User: The target is pantetheine-phosphate adenylyltransferase from Pumilibacter, possibly a single domain of it.
Target sequence: MTDIGLLAGSFDPFTLGHYDIAVRAAKLFTHLYIGVAADTGNKRCVATLQERTEIVKKSVADISNVCVYTFDGFLTDFAKEIGASTVVRGLRTFKDFEYEKSLSQVYKSQWKDIETVFLISLPEFSHISGTIVRDLALSGGSLTGYVCESARKSVEKVYGRRG
Starting binder, the first baseline: MSEERRRRYEKNAREAFKVFIKELRKYDPDAEEDEVREEFEEEFEDFFDEFDDYEIDAPGVSLAAVAAFGVLNPYLAKLAARQ
Every structure discussed here, and every rise, fall or tie in binding, is a computed estimate, not a measurement.

User: Up, down or flat: how is binding predicted to change with isoleucine in place of Glu23 and aspartate in place of Glu55? In the binder's first helix, Glu23 only grazes the target's Ser109. Glu55, in the loop after helix 2, hydrogen-bonds to the target's Thr131 and forms a salt bridge with its Arg134.

Advisor: Down, by prediction, so the baseline stays as it was. Ile23 finds no lasting partner. Asp55 still bonds to Thr131 but pairs with the target's Lys43 instead of Arg134. Nearby, the binder's Pro59 loses its contacts with target residues Ala8 and Leu75 and its backbone hydrogen bond to Tyr107. Those losses may outweigh the new salt bridge, though the two mutations can't be separated.

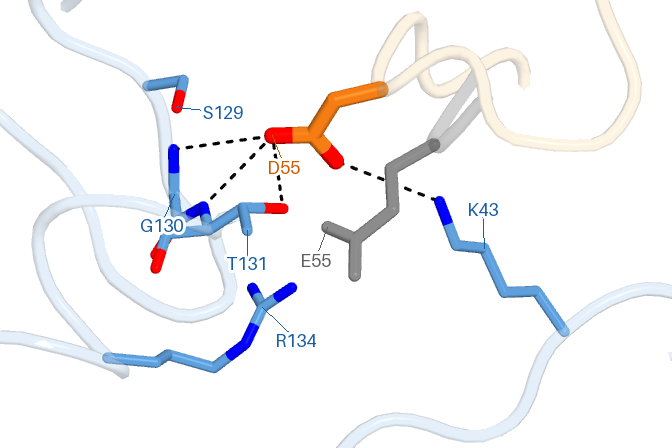
Aspartate in place of the binder's Glu55, near target residues Lys43, Gly130, Thr131 and Arg134; the old side chain is gray, the new one orange and the target blue. In every panel, a dashed line is a polar contact in that particular model; the text counts only contacts that most of the models share.

User: Now imagine a binder that differs from the baseline only by tyrosine in place of Ala58 and threonine in place of Gly60. How would its predicted affinity compare? Both are loop residues: Ala58 lies lightly against the target's Thr40, Tyr99 and Leu103, and Gly60 against Phe71, Gly73, Phe74 and Leu75.

Advisor: Lower than the baseline's, according to the model, so neither mutation is kept. Neither new side chain settles into a position the model trusts, so there are no reliable new contacts to describe. One plausible reading is that this stretch of loop sits too close to the target for bulkier side chains, but the pair doesn't show which one matters more.

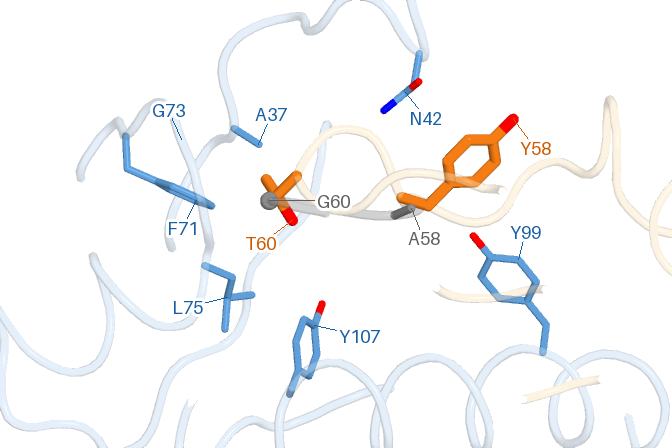
Tyrosine in place of Ala58 and threonine in place of Gly60, near target residues Phe71, Gly73, Leu75, Tyr99 and Tyr107.

User: How does a variant with methionine in place of both Glu50 and Phe51 stack up against the baseline on predicted binding? These sit near the end of the binder's second helix, where Glu50 forms a salt bridge with the target's Lys95 and Phe51 packs against its Tyr99.

Advisor: Roughly level, in the prediction, and the baseline is unchanged. Met50 gives up the salt bridge for a glancing touch on Tyr99, while Met51 still packs against that tyrosine. Pro59 also loses contact with the target's Leu75. Perhaps the greasy cover kept over Tyr99 makes up for the lost charge pair.

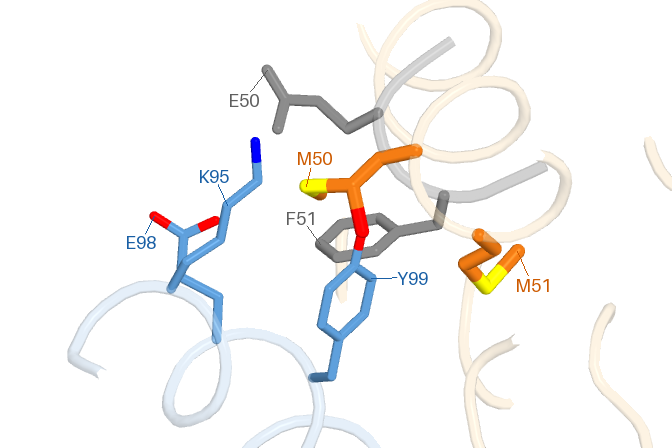
Methionine in place of Glu50 and Phe51, near target residues Lys95, Glu98 and Tyr99.

User: Suppose tyrosine is introduced in place of both Phe51 and Ile56. What happens to predicted binding? In the baseline, Phe51 in helix 2 and Ile56 in the following loop both pack on the target's Tyr99.

Advisor: Binding increases by a large margin, the model estimates, and both tyrosines join the baseline. Tyr51 packs on the target's Lys95 and Tyr99 and hydrogen-bonds to the backbone of Lys95. Tyr56 covers the same two residues and hydrogen-bonds to Asp96. Elsewhere, Glu55 swaps its salt bridge with Arg134 for one with Arg92, and Val61 gains a backbone hydrogen bond with Gly41. A likely reason is that tyrosine stays aromatic against Tyr99 while adding a hydroxyl for the polar neighbours. The two arrive together, so their shares are unknown.

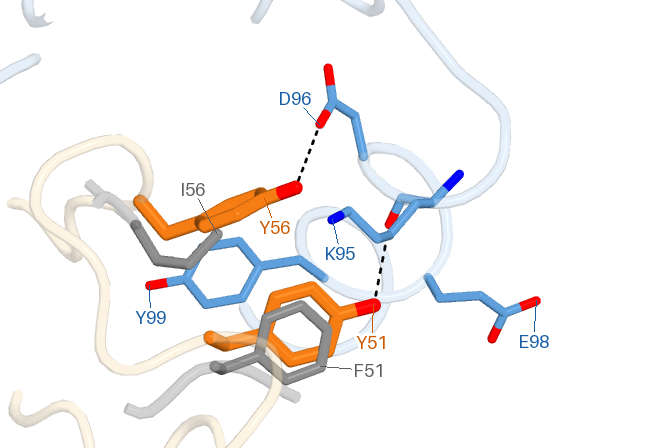
Tyrosine in place of Phe51 and Ile56, near target residues Lys95, Asp96 and Tyr99.

User: On that updated baseline, take arginine in place of Glu50 and leucine in place of Val61. Is predicted binding up, down or flat? Glu50 packs on the target's Lys95 and forms a salt bridge with it. Val61, in the loop, packs on Val106 and Tyr107 and shares a backbone hydrogen bond with Gly41.

Advisor: Down, on the model's estimate, and the baseline holds. Arg50 turns to the target's Glu98 for a salt bridge, and Leu61 keeps all of valine's contacts. The binder's Gly60 loses its backbone hydrogen bond with Leu75. The likelier culprit is Arg50, which puts a positive charge where a negative one had paired with Lys95, but leucine's part isn't ruled out.

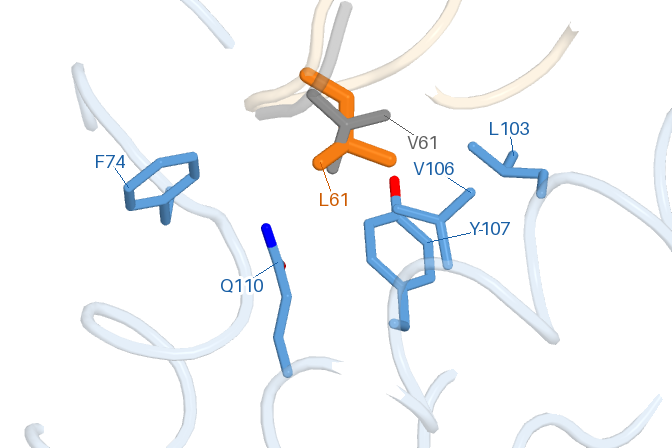
Leucine in place of Val61, near target residues Val106 and Tyr107.

User: Picture a version that departs from the baseline only by phenylalanine in place of Leu63. How would its predicted affinity compare? Leu63 is at the start of the binder's third helix and packs on the target's Asn42.

Advisor: Higher, the prediction says, and Phe63 enters the baseline. The contacts don't explain it: the new ring shows only a faint touch on the target's Tyr99. As the sole mutation, though, phenylalanine gets the credit for the predicted gain.

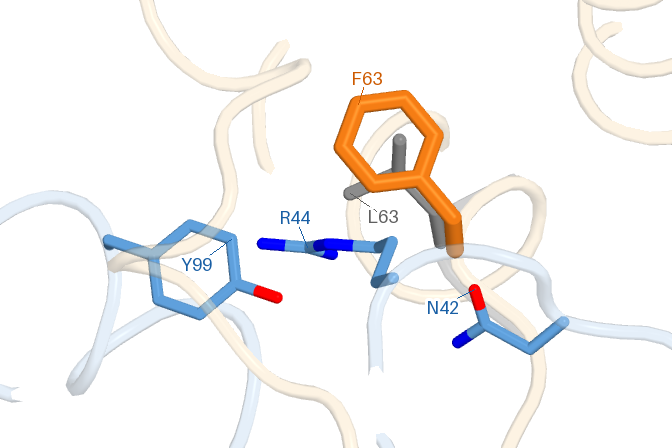
Phenylalanine in place of Leu63, near target residues Asn42, Arg44 and Tyr99.

User: How does the next variant compare with the baseline on predicted binding: glutamate in place of Arg14, valine in place of Pro74 and lysine in place of Leu79? Arg14 is in helix 1, the other two are in helix 3, and none has a steady contact with the target.

Advisor: Ahead of it, by prediction, and all three mutations are carried forward. None of the new side chains reaches the target steadily either. The one contact gained is at a residue that didn't change: the binder's Glu4 now forms a salt bridge with the target's Arg44. That may help, but the contacts don't show how the mutations bring it about, or which one matters.

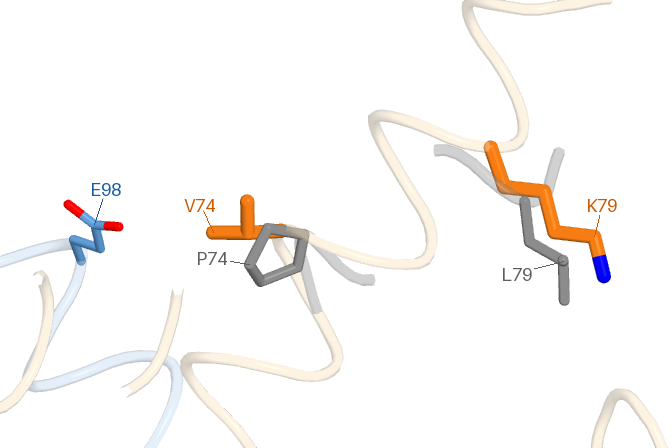
Valine in place of Pro74 and lysine in place of Leu79, with target residue Glu98.

User: What happens to predicted binding if methionine is introduced in place of Ile21, leucine in place of Pro59 and isoleucine in place of Val66? Ile21, in helix 1, has no steady contact. Pro59, in the loop, packs on the target's Ala8, Gly9 and Arg89, and its backbone hydrogen-bonds to Tyr107. Val66, in helix 3, packs on Tyr99, Ser102 and Leu103.

Advisor: Binding decreases sharply in the model, so the baseline stays put. Ile66 keeps valine's contacts and Met21 still has none. Leu59 trades Arg89 and the Tyr107 bond for packing and a backbone hydrogen bond with Leu75. The first helix also lets go: Glu4 loses Arg44, and both Arg8 and Asn12 lose Asn42. The loss of those contacts fits the drop, but no single mutation can be blamed.

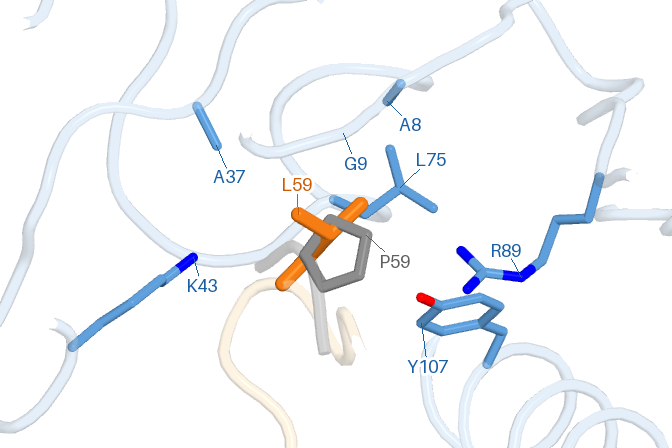
Leucine in place of Pro59, near target residues Ala8, Gly9, Leu75, Arg89 and Tyr107.

User: Up, down or flat in predicted binding: threonine in place of Asn12 and tyrosine in place of Phe69? Asn12, in helix 1, hydrogen-bonds to the target's Asn42. Phe69, in helix 3, packs on Ser102, Gln105, Val106 and Ser109.

Advisor: Flat, as modelled, and the baseline is kept. Thr12 only brushes Asn42, while Tyr69 packs on the same four target residues as phenylalanine did. The binder's Phe63 now packs on Tyr99. It seems that either aromatic ring suits position 69, with the lost Asn12 bond costing little here.

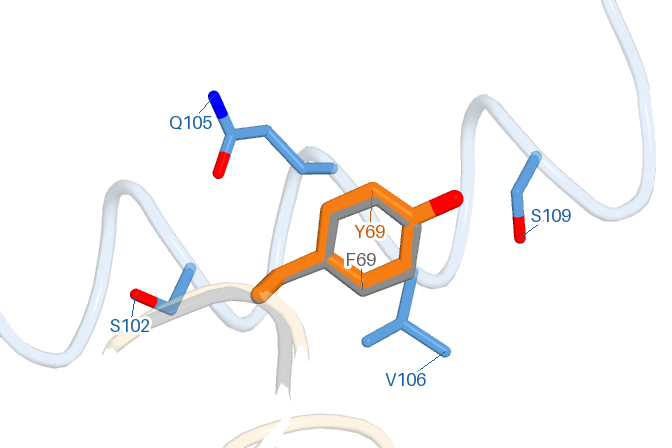
Tyrosine in place of Phe69, near target residues Ser102, Gln105, Val106 and Ser109.

User: If the only difference from the baseline is glutamate in place of Ala65, how does the predicted affinity compare? Ala65 is in helix 3 and packs on the target's Val106.

Advisor: Much lower, the model predicts, so alanine remains. Glu65 still lies against Val106, but the helix 1 contacts with Arg44 and Asn42 disappear. Tyr54 picks up Lys95 and Asp96 without making up the difference. The probable problem is a larger, charged side chain pressed against a greasy valine.

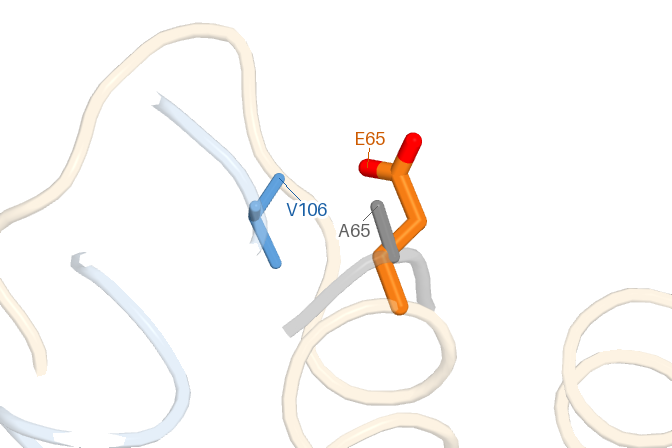
Glutamate in place of Ala65, beside target residue Val106.

User: How does isoleucine in place of Val74 stack up against the baseline on predicted binding? Val74 is in helix 3 and has no steady contact with the target.

Advisor: Roughly level, by the model's reckoning, and valine stays. Ile74 just grazes the target's Glu98. One more carbon on a side chain at the interface's edge probably changes little.

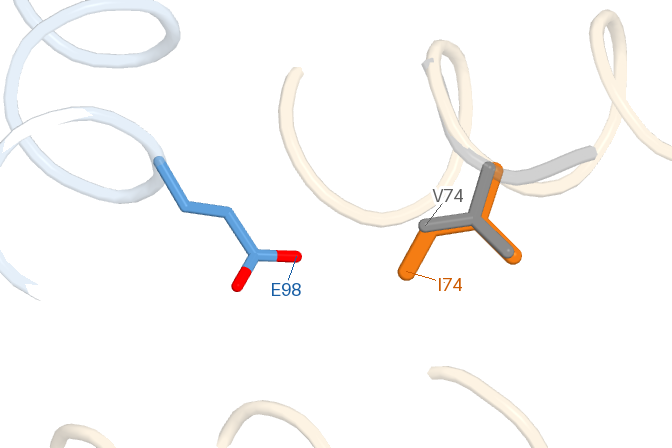
Isoleucine in place of Val74, near target residue Glu98.

User: Say aspartate is introduced in place of Ala65 and leucine in place of Asn73. What happens to predicted binding? Both are in helix 3: Ala65 packs on the target's Val106, and Asn73 hydrogen-bonds to Gln105.

Advisor: Binding decreases greatly in the prediction, leaving the baseline as it is. Asp65 still touches Val106. Leu73 packs on Lys101 and Gln105 but gives up the hydrogen bond. Helix 1 again loses Arg44 and Asn42. A charge against Val106 is a reasonable suspect, though Leu73 may contribute.

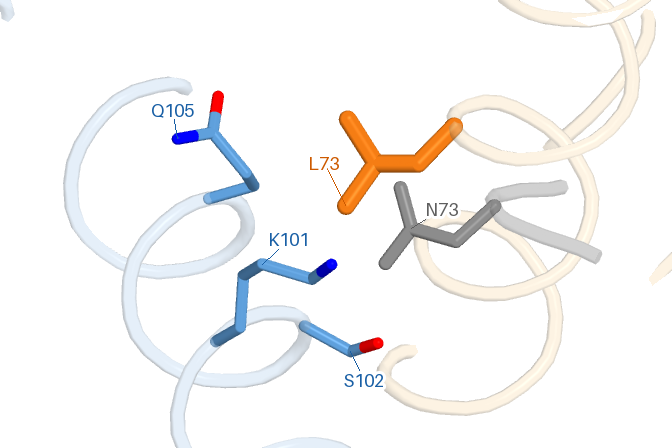
Leucine in place of Asn73, near target residues Lys101 and Gln105.

User: Would tryptophan in place of Gly60 send predicted binding up, down or nowhere? Gly60 is in the loop and shares backbone hydrogen bonds with the target's Asp39 and Leu75.

Advisor: Down, and by a lot, in the model's estimate; glycine is retained. Trp60 actually makes many contacts, packing on target residues that include Ala8, Phe71, Leu75 and Arg89, and hydrogen-bonding to Tyr107. But the whole binder shifts, and the helix 1 contacts with Arg44 and Asn42 are lost. The likely reason is size: the big ring system has to displace something to fit.

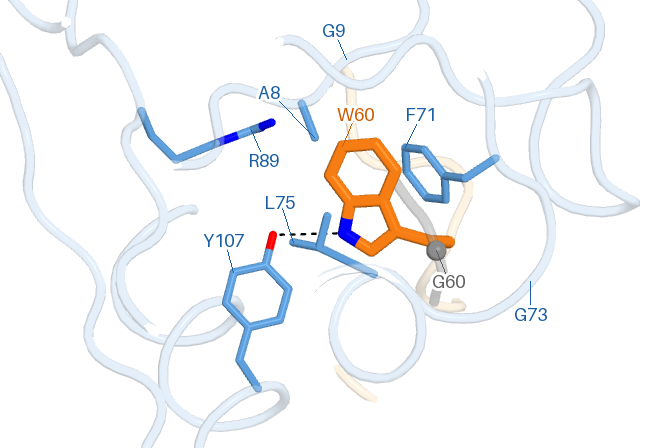
Tryptophan in place of Gly60, near target residues Ala8, Gly9, Phe71, Leu75, Arg89 and Tyr107.

User: Consider a binder that differs from the baseline by arginine in place of Glu14, aspartate in place of Glu35 and isoleucine in place of Tyr56. How would its predicted affinity compare? Glu14 in helix 1 and Glu35 in helix 2 lack steady contacts. Tyr56 packs on the target's Lys95, Asp96 and Tyr99 and hydrogen-bonds to Asp96.

Advisor: Lower, by prediction, so none of the three is adopted. Ile56 packs on Tyr99 alone, and Arg14 and Asp35 still touch nothing steadily. Isoleucine's side chain can't hydrogen-bond to Asp96, which probably accounts for part of the drop, though the other two mutations may also matter.

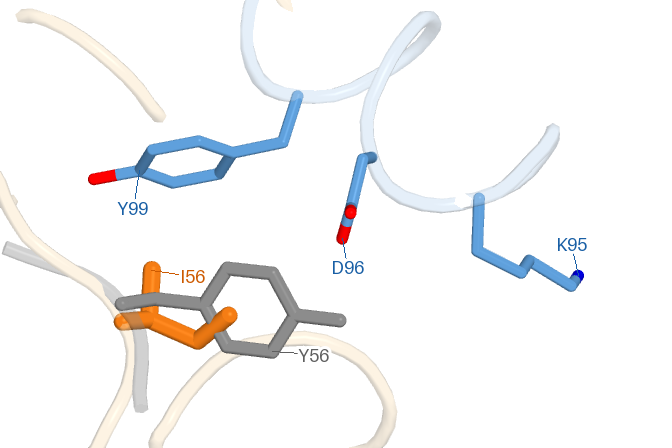
Isoleucine in place of Tyr56, near target residues Lys95, Asp96 and Tyr99.

User: And how does a variant with glutamate in place of Tyr56, leucine in place of Pro59 and isoleucine in place of Val66 compare with the baseline on predicted binding? The old contacts are as already described for all three.

Advisor: Behind it, the model suggests, and the baseline stands. Glu56 forms a salt bridge with the target's Arg92 but sits close to Asp96 and Glu100, which carry the same negative charge. Leu59 again moves from Arg89 to Leu75, Ile66 keeps valine's contacts, and helix 1 loses Arg44 and Asn42. Charge repulsion at position 56 is a fair inference, but the mutations can't be untangled.

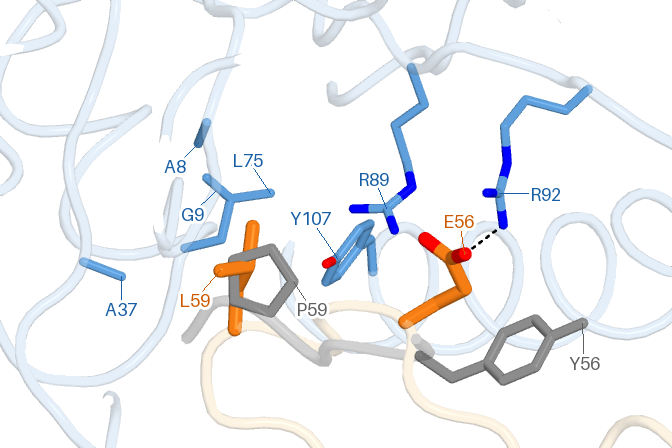
Glutamate in place of Tyr56 and leucine in place of Pro59, near target residues Ala8, Gly9, Leu75, Arg89, Arg92 and Tyr107.

User: Which design comes out best overall, and what does this target want from a binder?

Advisor: The best is the baseline as it now stands, predicted to bind far better than the start. It carries Glu14, Tyr51, Tyr56, Phe63, Val74 and Lys79.
Final binder: MSEERRRRYEKNAEEAFKVFIKELRKYDPDAEEDEVREEFEEEFEDFFDEYDDYEYDAPGVSFAAVAAFGVLNVYLAKKAARQ

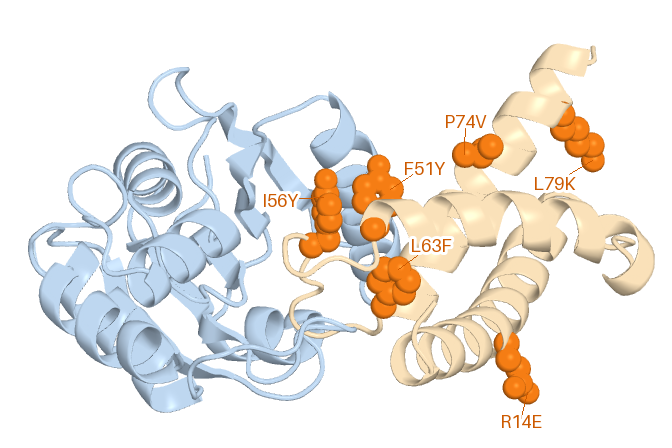
The whole final complex, target pale blue and binder pale orange, with the side chains that differ from the start as orange spheres.

The predictions favor aromatic side chains that can also hydrogen-bond at binder positions 51 and 56, facing the target's Lys95, Asp96 and Tyr99. The tyrosines came as a pair, but later replacements of Tyr56 were also predicted to be worse, always alongside other mutations. Glutamate suits position 50, opposite Lys95; arginine there looks unwise, while methionine was tolerated in the starting design. Phenylalanine at 63 is favored on its own evidence, even without a clear contact to explain it.

In the loop, the predictions favor keeping Gly60, since tryptophan there shifts the binder, and probably small Ala58 and Pro59 as well. In helix 3, position 65 wants small, uncharged alanine against Val106, and position 69 accepts phenylalanine or, it seems, tyrosine. What to avoid is bulk in the tight loop, negative charge near Asp96 and Glu100 or against Val106, and counting new contacts as gains when they cost helix 1 its hold on Arg44 and Asn42.